# Tuning a minibinder against a four helix bundle protein

The target is a four helix bundle protein from the Bacteroidota/Chlorobiota group.

Target sequence: MTDRGSVESYRDLEVWQRGIVLVERVYAVTDDFPDREQYELTSQLRRAVVAIPSNIAEGWGYSSRDQYVYYLEQARSSLLEVETQIIIAERLSYVTEETRDELLEQTTVESKMLLSLMRSLQS

Starting binder sequence: SNEEIAAKFNPEEAAQYILNFQRSIVEAGGYSRESAEAVADLILAAAKYFDKTASEILNLIEKAKQ

The two are predicted to dock like this:
Amino acid sequence: MTDRGSVESYRDLEVWQRGIVLVERVYAVTDDFPDREQYELTSQLRRAVVAIPSNIAEGWGYSSRDQYVYYLEQARSSLLEVETQIIIAERLSYVTEETRDELLEQTTVESKMLLSLMRSLQS
Amino acid sequence: SNEEIAAKFNPEEAAQYILNFQRSIVEAGGYSRESAEAVADLILAAAKYFDKTASEILNLIEKAKQ
Repeated sequence: MTDRGSVESYRDLEVWQRGIVLVERVYAVTDDFPDREQYELTSQLRRAVVAIPSNIAEGWGYSSRDQYVYYLEQARSSLLEVETQIIIAERLSYVTEETRDELLEQTTVESKMLLSLMRSLQS
Repeated sequence: SNEEIAAKFNPEEAAQYILNFQRSIVEAGGYSRESAEAVADLILAAAKYFDKTASEILNLIEKAKQ
């Protein structure tokens, strides 16, 4: 686990820590969704958002830069799904425009950090 | 257009189209808010046309990945 420079665990990565914060926020926001969504949109959005830090952690565990980048790409794909589903939730009036914009600001920061990390691994 | 796509496909084919569109956005180097809104529009249009919930369309998209 020392082949990633001075980072001793994926838990020290800011991109992972922000991913966890996003998970917590989405769980709090989806607690207010209608009960009929419990096994539908609520479940789907929660699954997509959990995949973000999960893929970051899995990629970090590989010694291969190509494998690490592959999992970071999966995390970014999951992030795009989360953004889409947040937009859907607002259009269905499950979240306010303010909550949507707050969440999309967080996903934008996460996306930029993922891209920056991926570029550093590919240079 | 969204309406033309929905009119010519069954729900599974529409889900595959939406999945391919999402993938093309990622391959082209990024996702923007405009792109995410376009994907959301396609999902909601398919849901409306096929008399399904957005979640049912999302499930079909997930199934199409397999």

All structures and binding effects here come from computation, not from measurement.

## The binder's third helix

The first candidate is I43F, and predicted affinity after this edit is sharply reduced. The binder's Ile43 rests against the target's Ile88, and phenylalanine keeps that partner, while the binder's Ser55 gains a hydrogen bond to the target's Glu37. The contacts show no obvious loss, but the rigid ring may fit less well than a smaller aliphatic side chain. The starting sequence remains the working design.

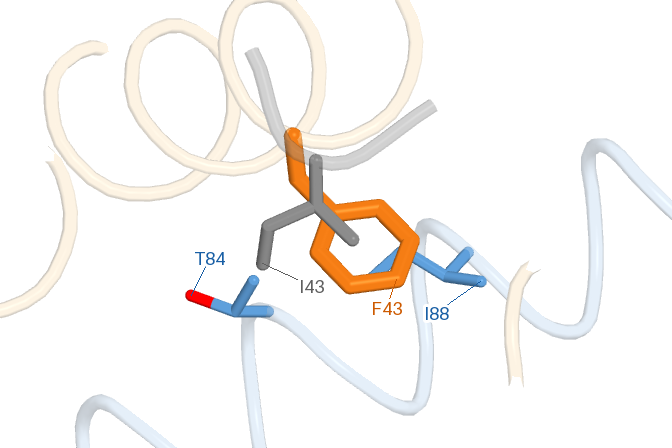
I43F beside the target's Thr84 and Ile88, with the old side chain in gray, the new one in orange and target residues in blue. Each close-up shows one of several predicted models, with close polar atoms joined by dashes; the discussion ignores those that don't recur across predictions.

Next to the working design, the A40I candidate is predicted to bind far worse. The binder's Ala40 sits against the target's Ile87. With isoleucine there, the binder adopts a different pose, and the new side chain meets the target's Pro53 and Ser54. The original site probably has little room beyond a methyl group.

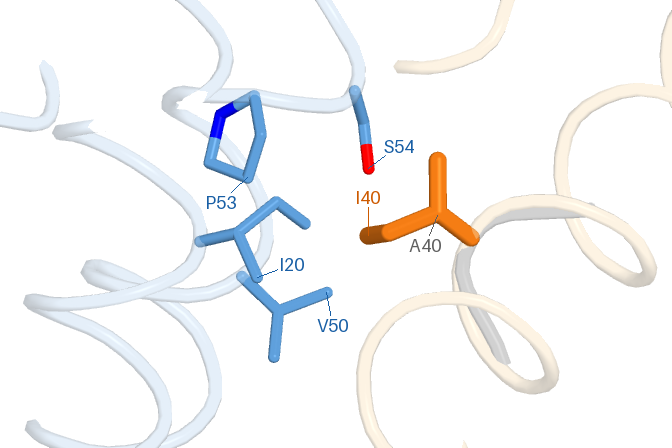
A40I near the target's Ile20, Val50, Pro53 and Ser54, with the old binder laid onto the new pose.

The A40D candidate is expected to bind much less tightly than the working design. Where alanine touches the target's Ile87, aspartate leaves the binder with no reliable placement at all. Burying a charge beside a hydrophobic side chain is costly, and both replacements suggest that this position needs something small and nonpolar.

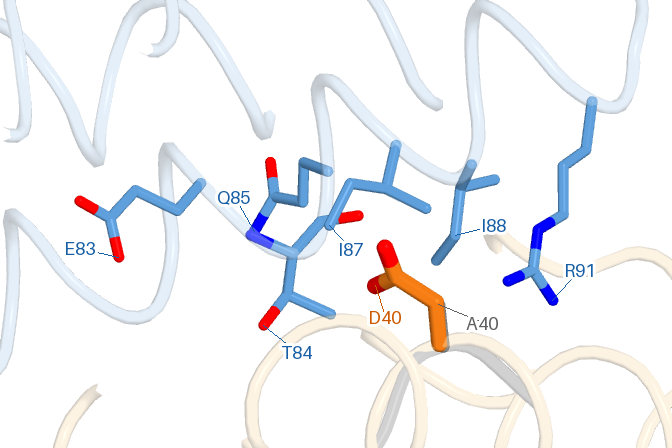
A40D laid onto the earlier design's pose, near the target's Glu83, Thr84, Ile87 and Ile88.

## Where the third and fourth helices meet the target

L58I is predicted to make the binder far more potent at binding than the working design, and it is carried forward. In the binder's fourth helix, Leu58 touches the target's Gln85, while Ile58 reaches Gln44 as well. Farther away, the binder's Tyr31 settles against the target's Arg76 and hydrogen bonds to the backbone of Arg76 and Ser77. Isoleucine branches closer to the main chain than leucine, which may seat this helix better.

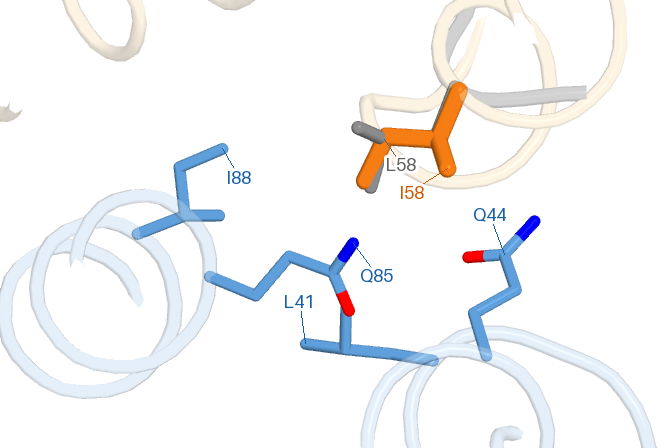
L58I among the target's Leu41, Gln44, Gln85 and Ile88.

The L44A candidate is modelled as a much weaker binder than the working design. Leu44, in the binder's third helix, lies against the target's Ile88 and Arg91, whereas alanine makes no lasting contact. The binder's Tyr31 also loses its hold on the target's Arg76 and Ser77. This position seems to need enough hydrophobic bulk to span the gap.

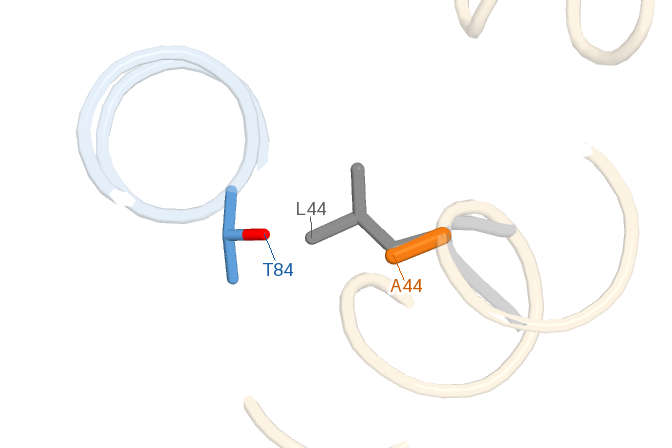
L44A with the target's Thr84, the old binder laid onto the new pose.

For the S55T candidate, computed affinity declines steeply. Ser55, in the binder's fourth helix, hydrogen bonds to the target's Glu40 and Gln44, and its backbone also bonds to Gln44. Threonine still touches Glu40 but trades those bonds for a link to the target's Glu37. Its extra methyl group may keep the hydroxyl from sitting where serine's does.

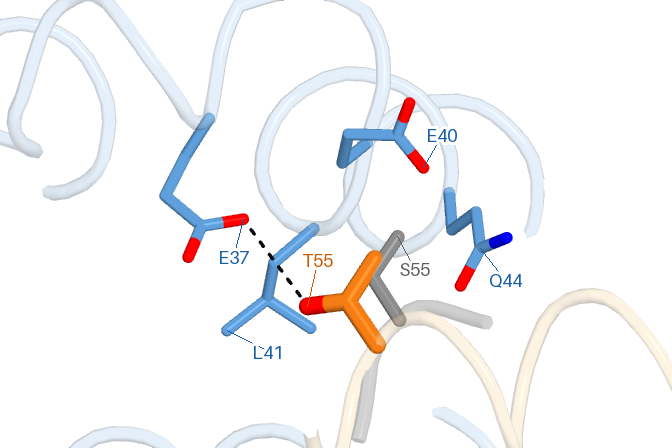
S55T beside the target's Glu37, Glu40, Leu41 and Gln44.

Predicted affinity after S55N is greatly reduced. Asparagine stays against the target's Glu40 and bonds to the backbone of its Leu41, but serine's hydrogen bonds are gone. Elsewhere, the binder's Val26 engages the target's Arg76 as the binder's Tyr31 loses some contact there. Both edits at position 55 give up the bonds to the target's Glu40 and Gln44, a likely shared cause.

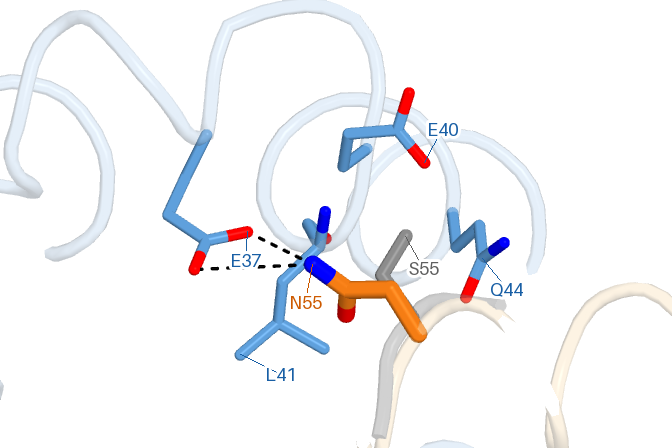
S55N beside the target's Glu37, Glu40, Leu41 and Gln44.

Next to the working design, the D41E candidate is predicted to bind about equally well. Either acid at this spot in the binder's third helix forms a salt bridge with the target's Arg91, so charge may matter more than length. The binder's Tyr31 lets go of the target's Arg76 and Ser77, while the backbone of binder Val26 bonds to that arginine. The working design keeps Asp41.

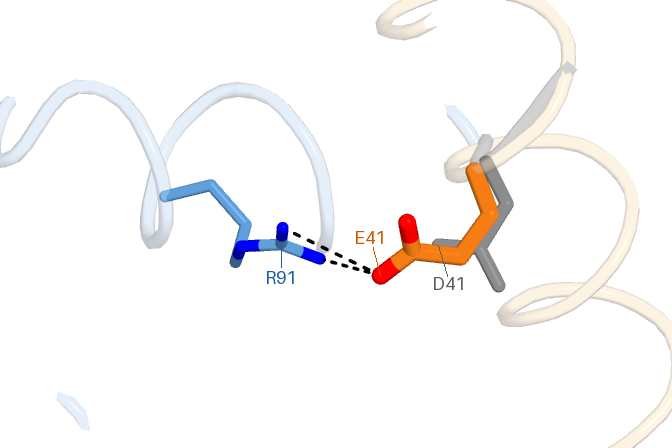
D41E beside the target's Arg91.

## The loop after the second helix

S32N is expected to make the binder more potent at binding, and it joins L58I in the working design. The binder's Ser32 only grazes the target's Glu83, and Asn32 has no consistent partner. Nearby, the binder's Val26 gains contact with the target's Glu73 and a backbone hydrogen bond to its Arg76, while the binder's Tyr31 shifts a bond from the target's backbone at Ser77 to Leu80. The benefit may be indirect, through the shape of the loop.

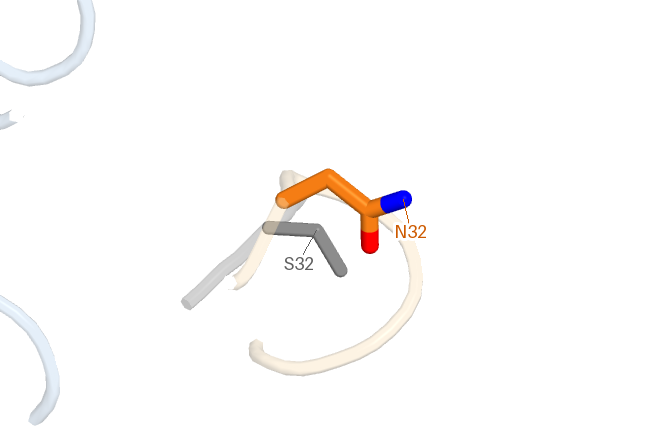
S32N, with no target residue close enough to be drawn.

## Nonpolar side chains along the helices

The V39T candidate is modelled as a weaker binder than the working design. Both side chains touch the target's Thr84 from the binder's third helix, but threonine swaps a methyl for a hydroxyl, which may be costly to bury. Contacts also disappear between binder Val26 and target Glu73, and between binder Tyr31 and target Arg76.

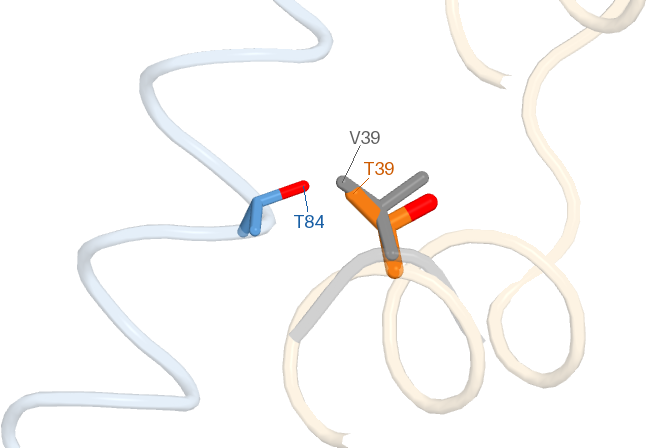
V39T beside the target's Thr84.

For the I58L candidate, predicted affinity falls sharply. Restoring leucine confirms the preference for isoleucine, yet this time leucine touches both Gln44 and Gln85 on the target, so reaching Gln44 cannot be the whole explanation. The binder's Ala40 loses the target's Ile88, and the binder's Tyr31 changes some partners, hinting that shape at position 58 affects how the whole binder sits.

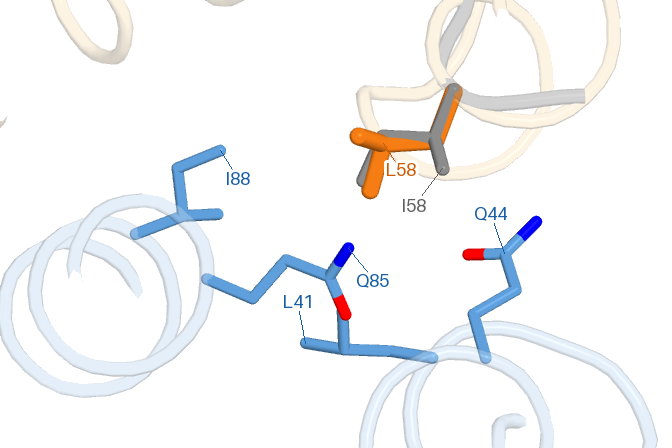
I58L among the target's Leu41, Gln44, Gln85 and Ile88.

Computed affinity after L44F is essentially unchanged. Phenylalanine keeps leucine's contacts with the target's Ile88 and Arg91 and extends to Leu92. Among other shifts, the binder's Ala40 slips off the target's Ile88, so gains and losses may cancel. Leu44 stays in the binder, though either large hydrophobic residue appears to serve.

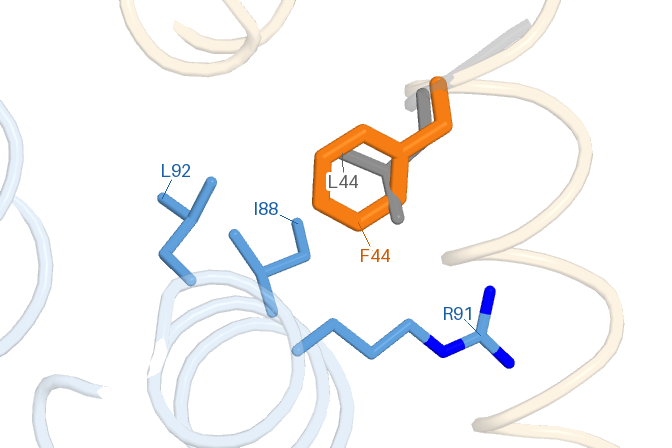
L44F beside the target's Ile88, Arg91 and Leu92.

Next to the working design, the V26L candidate is predicted to bind about as well. In the binder's second helix, both residues touch the target's Ser77 and Leu80 and bond to its Arg76 through their backbone. Leucine leans on that arginine instead of the target's Glu73, while the binder's Tyr31 moves off it. This looks like an even exchange, and Val26 stays.

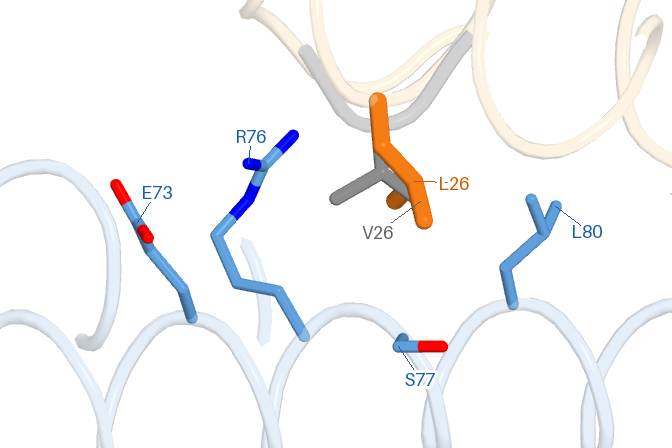
V26L among the target's Glu73, Arg76, Ser77 and Leu80.

## Loops and helix ends

The Y31V candidate is expected to bind more tightly than the working design, and the edit is carried forward. In the binder's loop, Tyr31 touches the target's Arg76, Leu80 and Glu83 and hydrogen bonds to the backbone of Arg76 and Leu80. Val31 instead nestles against the target's Leu79 and Leu80, with its own backbone bonded to the target's Ser111. A compact nonpolar side chain may suit these leucines well enough to outweigh the lost bonds.

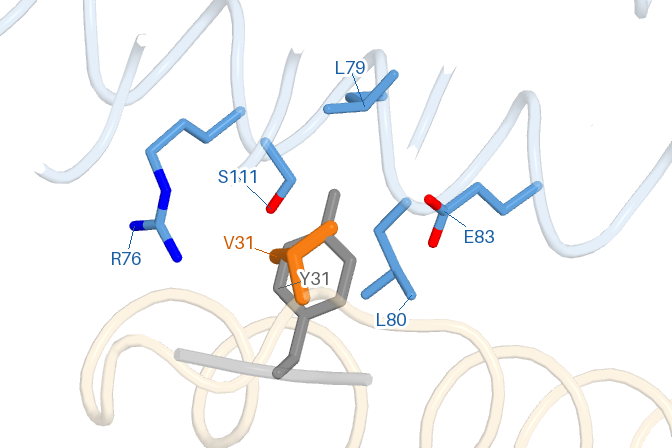
Y31V among the target's Arg76, Leu79, Leu80, Glu83 and Ser111.

A54P is predicted to leave the binder about equally potent at binding. Ala54, at the start of the binder's fourth helix, only brushes the target's Ile88, whereas proline rests against Ile88 and Leu92. Proline is often tolerated where a helix begins, but the added contact brings no clear benefit, and the edit is not kept.

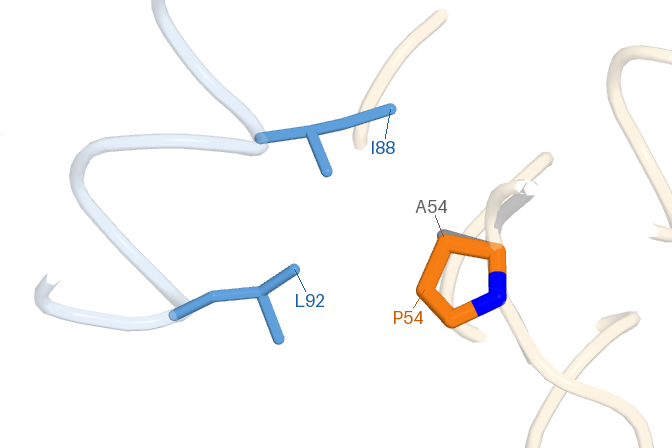
A54P beside the target's Ile88 and Leu92.

The D51G candidate is much like the working design in modelled binding. Neither aspartate nor glycine keeps in touch with the target from this binder loop, which probably explains the indifference. Asp51 stays.

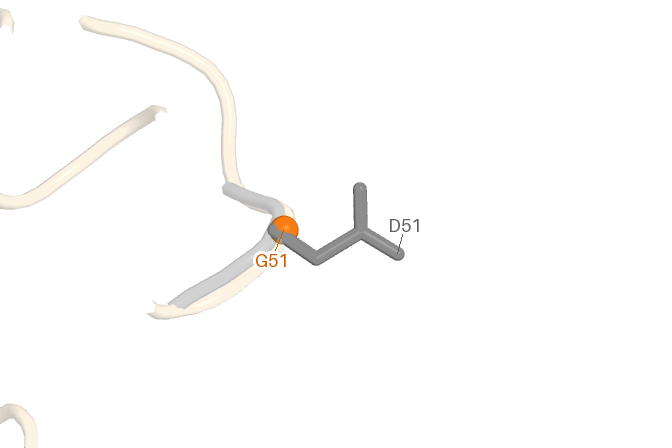
D51G, with no target residue near enough to appear.

For the A28G candidate, predicted affinity holds steady. Position 28, in the binder's second helix, has no stable target contact with either residue. The binder's Val31 picks up the target's Arg76 to no evident effect, and the working design keeps Ala28.

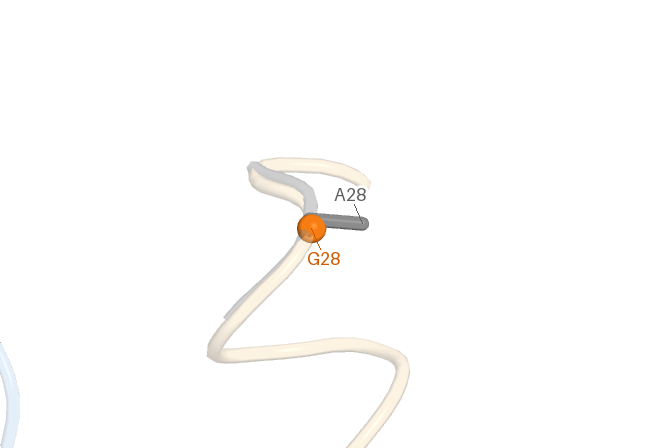
A28G, with no target residue within drawing range.

Computed affinity after G30Q is about the same. Glycine and glutamine both merely skim the target's Arg76 from the binder's loop, so the longer side chain apparently finds nothing useful to hold. Gly30 stays.

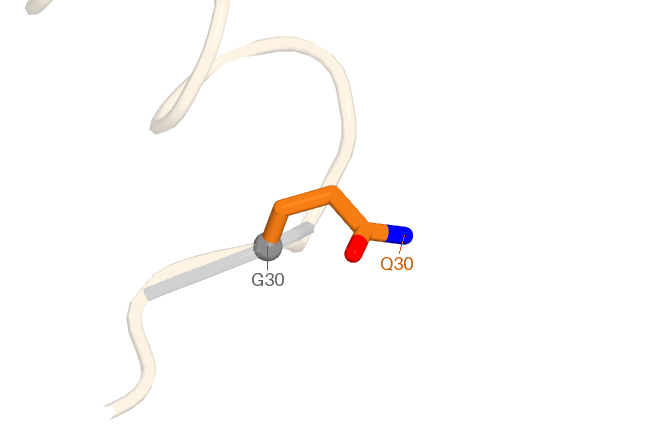
G30Q near the target's Arg76.

Next to the working design, the E62D candidate is predicted to bind about equally well. Glu62, in the binder's fourth helix, lies near the negative charge of the target's Glu81. Aspartate adds a salt bridge to the target's Arg47 but remains close to Glu81, which may limit any gain. The edit is not kept.

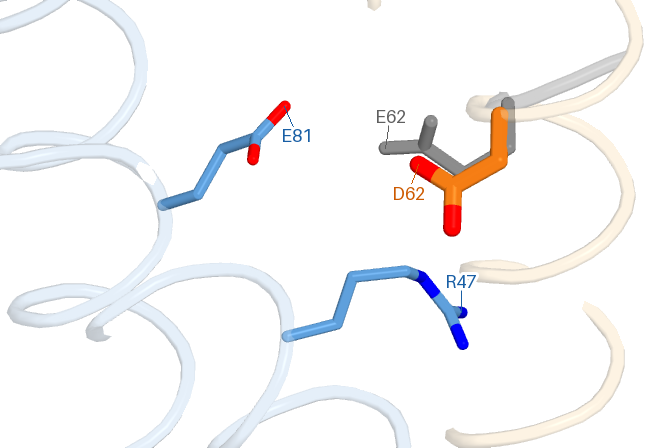
E62D with the target's Arg47 and Glu81.

## The interface as a whole

The best design carries Y31V+S32N+L58I. It is predicted to bind far better than the start, and its interface is modelled with confidence.

Final binder sequence: SNEEIAAKFNPEEAAQYILNFQRSIVEAGGVNRESAEAVADLILAAAKYFDKTASEIINLIEKAKQ

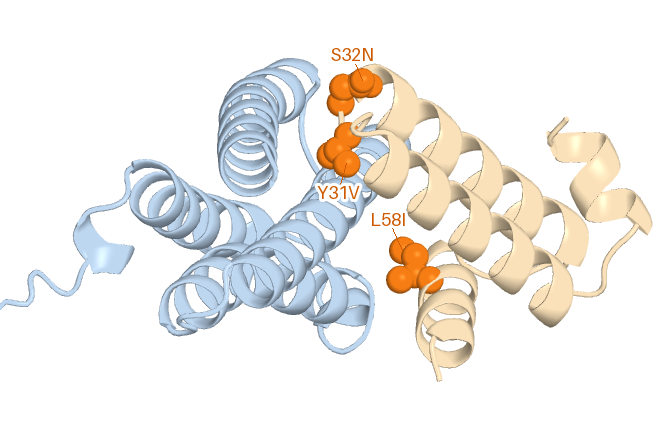
The final complex, with the target in pale blue, the binder in pale orange and the side chains of Y31V+S32N+L58I as orange spheres.

The predictions favor a closely fitted nonpolar face on the binder's third helix, laid over the target's Thr84, Ile87 and Ile88. That means valine at binder position 39, a small alanine at 40, isoleucine at 43, and leucine or phenylalanine at 44. Alongside, either acid at 41 pairs with the target's Arg91.

On the binder's fourth helix, they favor Ser55 for its hydrogen bonds to the target's Glu40 and Gln44, and Ile58 against the target's Gln44 and Gln85. Near the target's Leu79 and Leu80, they favor binder Val31, with Asn32 beside it and valine or leucine at 26. Salt bridges from binder Arg33 to target Asp101 and from binder Lys65 to target Glu81 are also modelled, though no candidate tests them.

The edits tried at binder positions 28, 30, 51, 54 and 62 make little predicted difference. What the predictions advise against is a hydroxyl at 39, bulk or negative charge at 40, phenylalanine at 43, a short side chain at 44, and even such mild-looking swaps as threonine or asparagine at 55 and leucine at 58.